# Side-chain replacements in an antibody Fv against a TRASH domain protein

The target was a TRASH domain-containing protein from the DPANN group, possibly a single domain of it. Its binding site combined loops, strands and part of a helix, presenting both hydrophobic and basic side chains.

Target sequence: MGLFGLLKEKCVYCREPIEKEKEINAEIKIPGYVGVFKKNFCSQEHINAYKSEVSTVKKTSGGGCCG

Starting Fv: VH: QVQLPESGPRLVKPSETLSLTCSVSGESDSNSFNEYTWIRQHPGKGLEWIGNINEDGNTAYSPSLKTRLTISIDTSKNQFYLRLNSATAADTAVYYCARSEITFGDGGGLEGVKSVWGQGTTVTVSS VL: DIVMTQSPLSLPVTPGEPASISCRSSQSLLDSNGNNFLDWYLQKPGQSPQLLIYLASNRASGVPDRFSGSGSGTYFTLKISRVEAEDVGVYYCMQRFGAPYTFGQGTKVEIK

The predicted pose of the binder on its target:
């Protein structure tokens, strides 16, 4: 019996649930906060877009995510 | 919510280890990032940063305390900890813990920062 | 260490009037992306500190809009457009540009 009730991870960029086979981790640096944070994404494109956006002070709108 | 253990001052003898636990409740959003902070305030003085730990265990310590300081986190218990070895009278202060939740919206834009502080615990280091 | 200097250190106020507190850093808190790593906190009498402003100008959740922050680089200002009795306490600026993160000395705001 393995773990029960593990929640499906969501892509940090688009907020959609990630299929296990597509899950990619990335380390995200947020300026002004300690260290790096490991977060889950559904694609490299979303990793790259997210890293670019967290470095700014301005709120931005995002697109949808993988399913 | 952030809580320190119990009301009432704590007395620590010189050379002993000062240990505090901060309990955090409430789940964070998967799009948020959590940073946990220890800060102290000496009697009649302003605020002094002790150190931070993030949700993945990365730490940053005040250089003046680094050789005596350990901050750790147990996410399964929703707790993070302060240990300060070799206490001296100079460590007498009110100790605060805090949780900062940094939230980004769709597409990674900064949405906001929420910070919640514990009530503070007075620690006295005295013979 | 980055030294944070607040002015004034004591600020008696009359309810209903505006108030302003300044904070100067010994080096720039502005990064190459335009972020100013300066926060403002309020510690009300007998309470723990609470975050008012992050990244120089953004109000934290639940903070009334009479509080505003401005400034860039090495000089920052916190303004209260109409002081209320509940706004008394000690205000601190803090930089998080680089460790050790450091606070200003505090500005005590009290009713005249």
């Amino acid at each position: 019996m393995g773990l029960f009730g593990l929640l499906k991870e969501k892509c940090v960029y688009c907020r959609e649930p990630i299929e296990k086979e597509k899950e990619i981790n990335a380390e995200i640096k947020i300026p002004g906060y300690v260290g790096v944070f490991k977060k889950n994404f559904c694609s490299q494109e979303h990793i790259n877009a997210y890293k670019s956006e967290v470095s700014t002070v301005k709120k931005t709108s995002g697109g949808g995510c993988c399913g | 919510q952030v809580q320190l253990p119990e009301s009432g001052p704590r007395l620590v003898k010189p050379s002993e280890t000062l240990s505090l636990t901060c309990s955090v409740s409430g789940e964070s959003d998967s799009n948020s990032f959590n940073e946990y902070t220890w800060i102290r305030q000496h009697p009649g003085k302003g605020l002094e940063w002790i150190g931070n730990i993030n949700e993945d265990g990365n730490t940053a310590y005040s250089p003046s305390l680094k050789t005596r300081l350990t901050i750790s986190i147990d996410t399964s218990k929703n707790q993070f900890y302060l240990r300060l070895n070799s206490a001296t009278a100079a460590d007498t202060a009110v100790y605060y813990c805090a949780r900062s939740e940094i939230t980004f919206g769709d597409g990674g834009g900064l949405e906001g920062v929420k910070s919640v502080w514990g009530q503070g615990t007075t620690v006295t280091v005295s013979s | 260490d980055i030294v944070m200097t607040q002015s004034p250190l004591s600020l008696p106020v009359t309810p209903g009037e505006p108030a302003s507190i300044s904070c100067r850093s010994s080096q720039s808190l502005l990064d190459s992306n335009g972020n100013n790593f300066l926060d403002w906190y309020l510690q009300k009498p007998g309470q723990s500190p609470q975050l008012l402003i992050y990244l120089a100008s953004n109000r934290a959740s639940g903070v009334p809009d009479r509080f505003s922050g401005s400034g860039s680089g090495t000089y920052f200002t916190l303004k209260i457009s109409r002081v209320e009795a509940e706004d008394v306490g000690v205000y601190y600026c803090m930089q998080r540009f680089g460790a050790p993160y450091t606070f200003g000395q505090g500005t005590k705001v009290e009713i005249k």

All structures and outcomes described here were computed, and none was measured. The prefixes H: and L: mark the antibody's heavy and light chains, numbered sequentially along each chain; unprefixed residues belong to the target. Each candidate was made from, and compared with, the best design so far, called the template.

In the starting complex, H:Phe33 lay against Ile28, Ile30, Phe37, Lys39 and Tyr50. CDR-H2 followed the target from Val34 to Lys39, CDR-H3 reached Tyr13, Ile30, Tyr33 and Val54, and the light chain met Pro31 to Tyr33, Ser55 and Val57.

## Candidate 1: H:Asn31Phe

With H:Asn31Phe in CDR-H1, predicted binding was improved. Asparagine had touched Arg15 and hydrogen-bonded to it. Phenylalanine gave up that bond but lay against Lys10, Val12 and Arg15. Lysine and arginine have long hydrocarbon stems, so together with valine they probably offered a good surface for a ring. This candidate became the template.

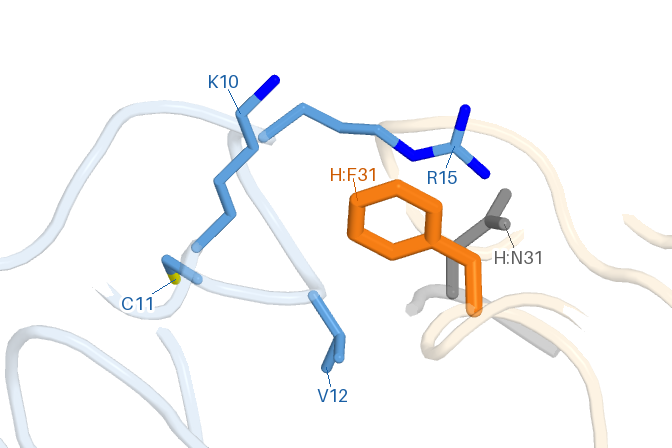
H:Asn31Phe near Lys10, Val12 and Arg15, with the old side chain gray, the new one orange and target residues blue. The close-ups each come from a single predicted structure, whose polar contacts are dashed; the text follows the consensus of the predictions, so the two can differ.

## Candidate 2: L:Asn33His

L:Asn33His in CDR-L1 left predicted binding essentially unchanged. Asparagine had touched Thr56 and hydrogen-bonded to the Ser55 backbone, whereas histidine simply rested against Ser55. New hydrogen bonds from L:Gly34 to Lys58 and from L:Asn35 to Val57 may have offset the losses, which included the backbone bond between H:Leu110 and Lys58. The template was kept.

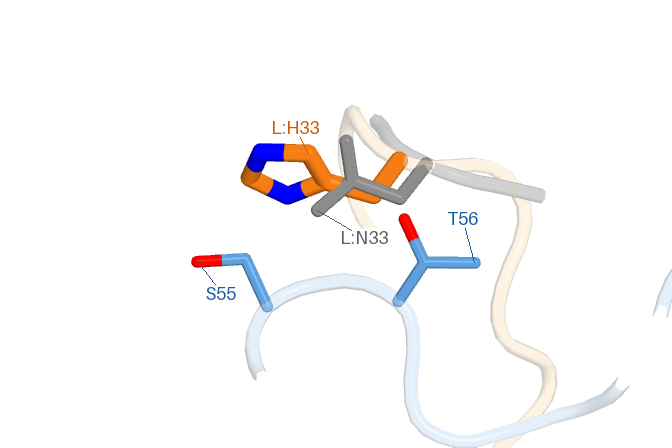
L:Asn33His beside Ser55 and Thr56.

## Candidate 3: H:Gly109Thr

The CDR-H3 replacement H:Gly109Thr came out about level in the prediction and was not adopted. Glycine had only grazed Lys58 and Thr60, and threonine was similarly loose against Glu53 and Thr60. The position apparently had room for a small side chain, although the H:Leu110 bond to Lys58 was lost.

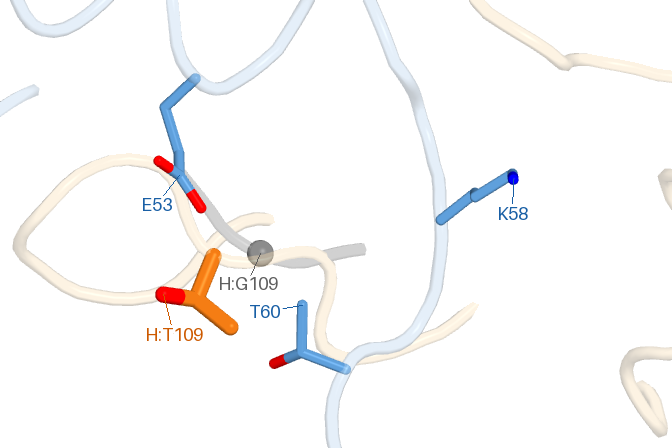
H:Gly109Thr with Glu53, Lys58 and Thr60.

## Candidate 4: H:Phe104Tyr

Predicted affinity stayed about the same with H:Phe104Tyr in CDR-H3. Both rings lay against Ile30 and Val54, and both residues hydrogen-bonded to Arg15 through their backbone. The added hydroxyl found no partner, and H:Leu110 lost its contacts with Val57 to Lys59. Phenylalanine was retained.

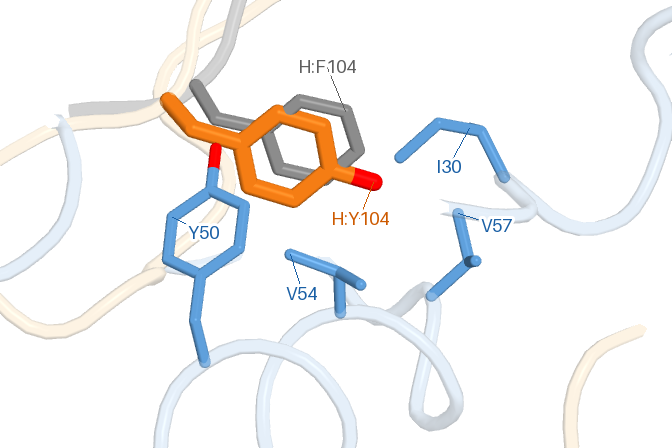
H:Phe104Tyr among Ile30, Tyr50, Val54 and Val57.

## Candidate 5: L:Asp31Ser

L:Asp31Ser in CDR-L1 was computed to be neutral. Aspartate had made only glancing contact with Pro31 and Ser55, and serine made no consistent contact at all. The carboxylate seemed to contribute little, and the template stood.

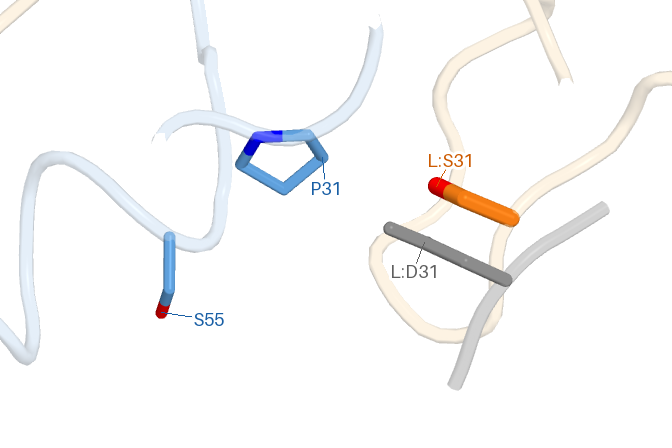
L:Asp31Ser near Pro31 and Ser55.

## Candidate 6: L:Phe37Leu

L:Phe37Leu in CDR-L1 came out ahead in the prediction. The ring had covered Pro31 and Gly32, while leucine touched only Pro31. Elsewhere, H:Ser100 met Tyr33, L:Asn33 met Ser55 and L:Asn35 hydrogen-bonded to the Val57 backbone, although H:Asp106 loosened from Arg15. The smaller side chain may have let neighboring residues settle against the target. It was carried forward.

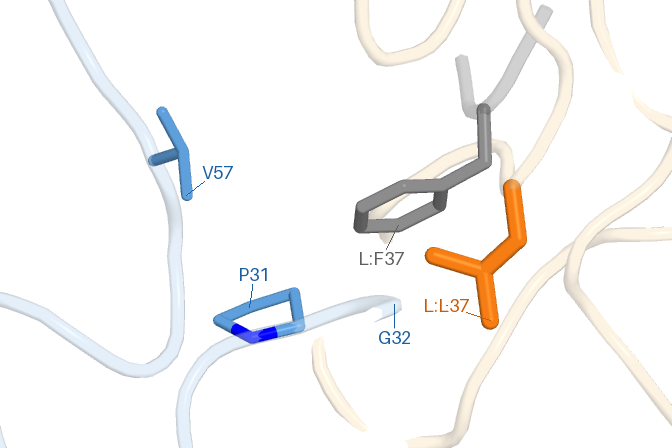
L:Phe37Leu with Pro31, Gly32 and Val57.

## Candidate 7: H:Asp106Ala

H:Asp106Ala in CDR-H3 was predicted to stabilize the complex. Aspartate had hovered near Tyr13, Cys14 and Arg15 without forming a salt bridge, whereas alanine sat against Arg15. A methyl group probably fitted better than a carboxylate, which is costly to strip of water unless it finds a partner. Alanine entered the template.

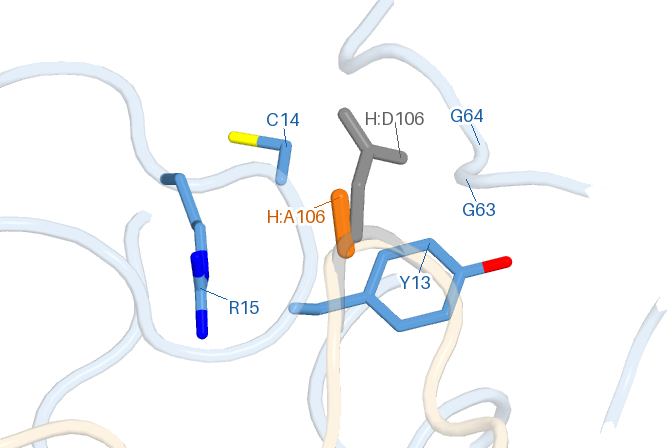
H:Asp106Ala beside Tyr13, Cys14 and Arg15.

## Candidate 8: H:Leu110Arg

Predicted affinity was much lower with H:Leu110Arg in CDR-H3, and it was discarded. Leucine had rested against Val57 and made a backbone-to-backbone hydrogen bond with Lys58; arginine merely brushed Lys58. H:Ile102 also left Ile30, and the salt bridge between H:Glu111 and Arg15 broke. Exchanging a hydrophobic contact for a positive charge near Lys58 and Lys59 plausibly unsettled the loop.

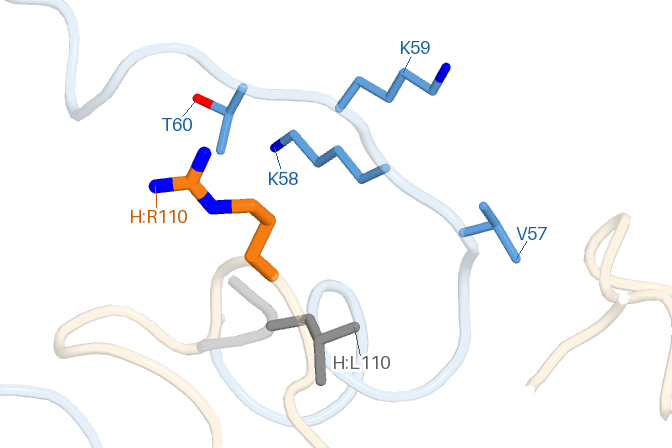
H:Leu110Arg with Val57, Lys58, Lys59 and Thr60.

## Candidate 9: H:Gly105Pro

H:Gly105Pro in CDR-H3 was computed to be strongly unfavorable and was rejected. Glycine had lightly touched Val12, Tyr13 and Arg15, and proline grazed only Arg15. Along the loop, H:Ser100 lost Tyr33, H:Ile102 lost Ile30 and H:Leu110 lost its bond to Lys58. Proline restricts backbone angles, so it may have prevented a shape that glycine allowed.

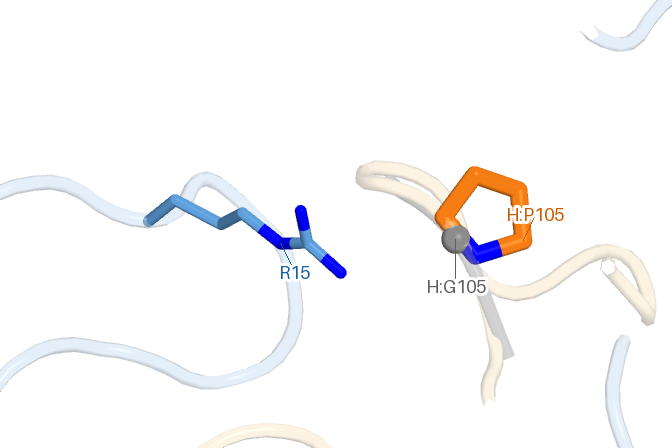
H:Gly105Pro near Arg15.

## Candidate 10: H:Phe104Arg

With H:Phe104Arg, predicted binding was reduced. Arginine kept the backbone bond to Arg15 and the contact with Val54, but lost the ring's contacts with Ile30 and Tyr50. H:Ile102 also came away from Ile30. Since tyrosine had been tolerated here, this hydrophobic patch appeared to prefer an aromatic ring to a flexible, charged chain. Phenylalanine stayed.

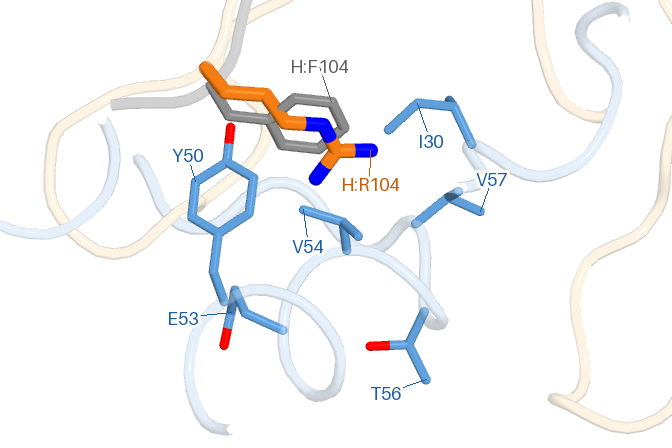
H:Phe104Arg among Ile30, Tyr50, Glu53 and Val54.

## Candidate 11: L:Asn33Tyr

L:Asn33Tyr made no appreciable difference to predicted affinity and was not kept. Like asparagine in the current template, tyrosine touched Ser55 and hydrogen-bonded to Thr56 through its own backbone. Together with the histidine result, this suggested that side-chain identity mattered little here.

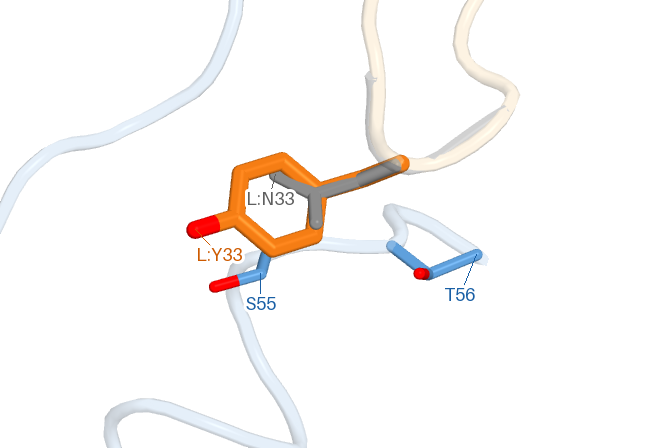
L:Asn33Tyr beside Ser55 and Thr56.

## Candidate 12: H:Gly108Ser

H:Gly108Ser in CDR-H3 fell far behind in the prediction and was dropped. Glycine had skimmed Tyr13, Tyr50, Glu53 and Val54, while serine only grazed Glu53. H:Ser100, H:Ile102 and H:Leu110 lost the same contacts as with H:Gly105Pro. The weak local contacts hardly explained so large an effect; the loop may have needed glycine's flexibility or small size.

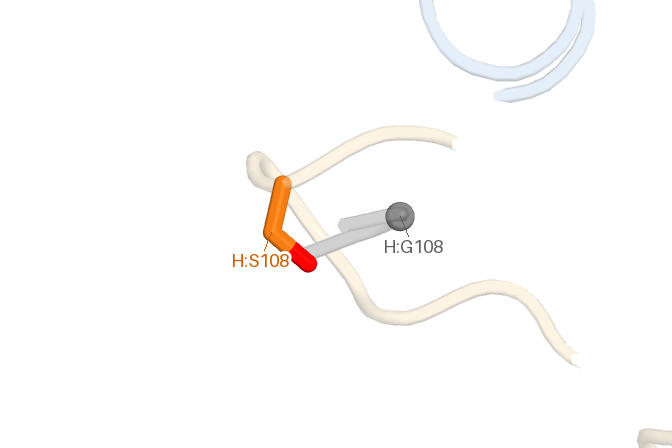
H:Gly108Ser with the old binder laid onto the new pose and no target residue close enough to be drawn.

## Candidate 13: H:Asn58Ala

Predicted binding was effectively unchanged by H:Asn58Ala in CDR-H2. Asparagine had touched Gly35 and hydrogen-bonded to the Val36 backbone, whereas alanine only brushed Val34 and Gly35. The bond seemed dispensable, perhaps because water could replace it. The template kept asparagine.

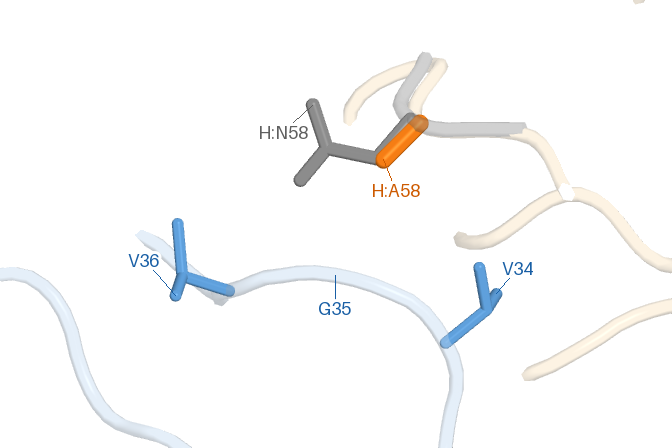
H:Asn58Ala with Val34, Gly35 and Val36.

## Candidate 14: H:Gly107Ala

H:Gly107Ala in CDR-H3 was predicted to destabilize the complex and was set aside. Alanine preserved the backbone-to-backbone bond with Tyr13 and added contact with that residue. However, L:Tyr54 lost its hold on Pro31 and Tyr33, and L:Asn33 lost its bond to Thr56. The methyl group may have shifted the Fv, gaining locally at the light chain's expense.

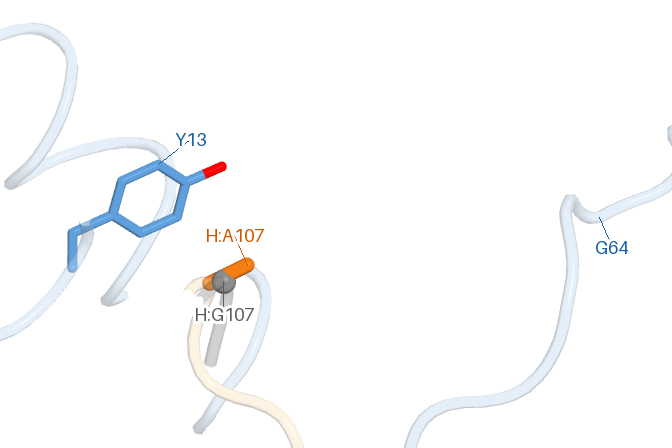
H:Gly107Ala near Tyr13 and Gly64.

## Candidate 15: H:Glu101Trp

The prediction placed H:Glu101Trp in CDR-H3 about even with the template, which was retained. Both side chains made only marginal contact with Tyr33, and neighboring H:Ser100 lost its contact with that residue. The large ring apparently found no target surface to cover.

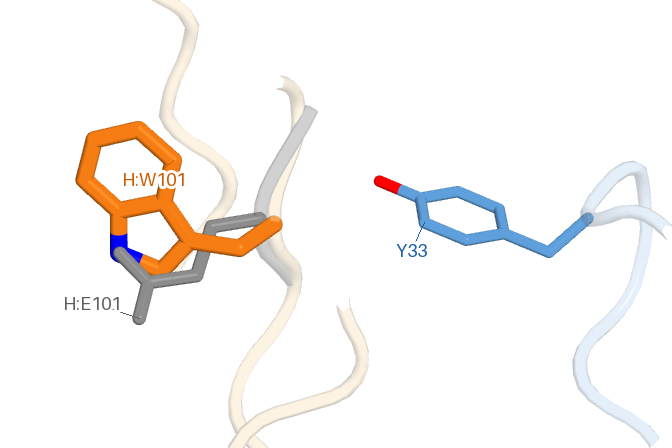
H:Glu101Trp near Tyr33.

## Candidate 16: H:Glu35Tyr

H:Glu35Tyr in CDR-H1 sharply reduced predicted binding and was rejected. Glutamate had touched Tyr33 and Val34 and hydrogen-bonded to the Val34 backbone. Tyrosine kept these interactions, reached Phe37 and added a bond to the Tyr33 backbone. Yet H:Asn52 and H:Asn54 both lost Val34, including the hydrogen bond from H:Asn54. The ring probably crowded CDR-H2 away from the target.

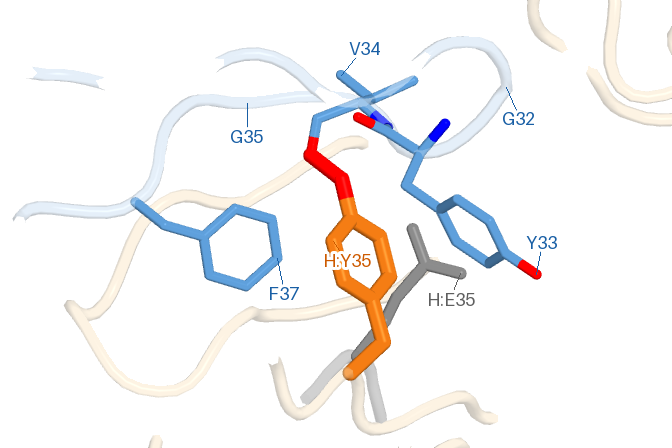
H:Glu35Tyr with Tyr33, Val34, Gly35 and Phe37.

## Candidate 17: H:Phe31Glu

For H:Phe31Glu, predicted affinity was far lower. Glutamate touched Arg15 and formed a salt bridge with it, but gave up the ring's contacts with Lys10 and Val12. H:Glu111 also lost its own bridge to Arg15, so one ion pair merely replaced another. As in the comparison with asparagine, covering this patch seemed more valuable than a polar bond. Phenylalanine remained.

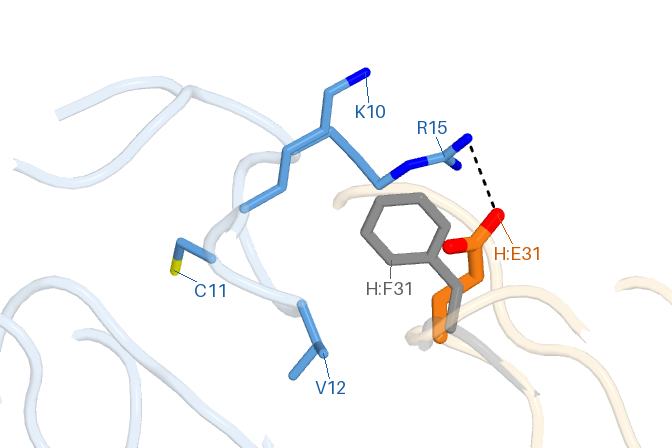
H:Phe31Glu among Lys10, Val12 and Arg15.

## Candidate 18: H:Asn52Ile

H:Asn52Ile in CDR-H2 was computed to have little net effect and was not adopted. Isoleucine lay against Val34, as asparagine had. H:Glu35 and H:Asn54 lost close contact with Val34, while H:Asp56 gained contact with Phe37 and Lys38. The hydrophobic replacement seemed to redistribute contacts without improving the fit.

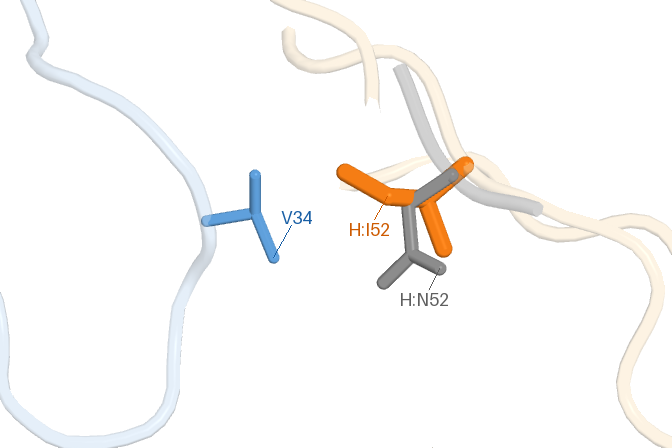
H:Asn52Ile beside Val34.

## The resulting design

The best design was candidate 7, carrying H:Asn31Phe + H:Asp106Ala + L:Phe37Leu. It came out far ahead of the starting Fv in the prediction, and its interface was modelled with confidence.

Final Fv: VH: QVQLPESGPRLVKPSETLSLTCSVSGESDSFSFNEYTWIRQHPGKGLEWIGNINEDGNTAYSPSLKTRLTISIDTSKNQFYLRLNSATAADTAVYYCARSEITFGAGGGLEGVKSVWGQGTTVTVSS VL: DIVMTQSPLSLPVTPGEPASISCRSSQSLLDSNGNNLLDWYLQKPGQSPQLLIYLASNRASGVPDRFSGSGSGTYFTLKISRVEAEDVGVYYCMQRFGAPYTFGQGTKVEIK

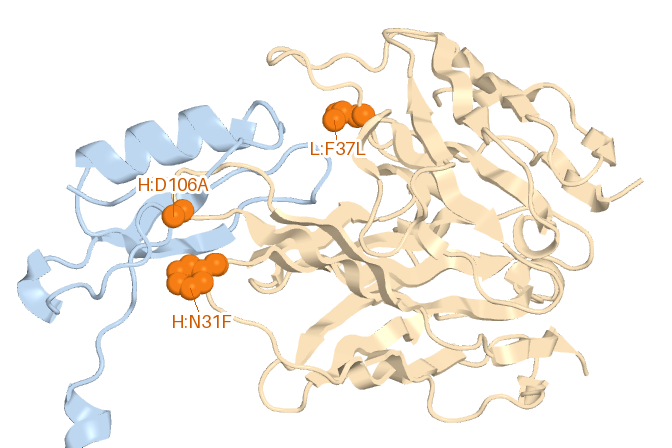
The whole final complex, with the target pale blue, the binder pale orange and side chains that differ from the start shown as orange spheres.

## What the predictions favored against this target

The predictions favored nonpolar side chains at well-defined patches: phenylalanine at H:31 over Lys10, Val12 and Arg15; phenylalanine or tyrosine at H:104 against Ile30 and Val54; and leucine at H:110 against Val57. Smaller residues were preferred in two places, alanine at H:106 beside Arg15 and leucine at L:37 beside Pro31.

H:Phe33 remained against Ile28, Ile30, Phe37 and Tyr50. Polar support came from H:Glu35 and H:Asn54 bonding to the backbone around Val34, and from the salt bridges of H:Glu55 with Lys39 and H:Glu111 with Arg15. Of these residues, only H:Glu35 was varied, so the importance of the others was inferred from the structure alone. Positions H:52, H:58, H:101, H:109, L:31 and L:33 tolerated the replacements tried, without predicted gain.

The changes to avoid were charged residues on the hydrophobic patches, a bulky ring at H:35, and departures from glycine at H:105, H:107 and H:108, where the replacements tried all lowered predicted affinity. An added contact was no guarantee of improvement: the predictions favored side chains that suited their own patch while leaving the neighboring loops seated on the target.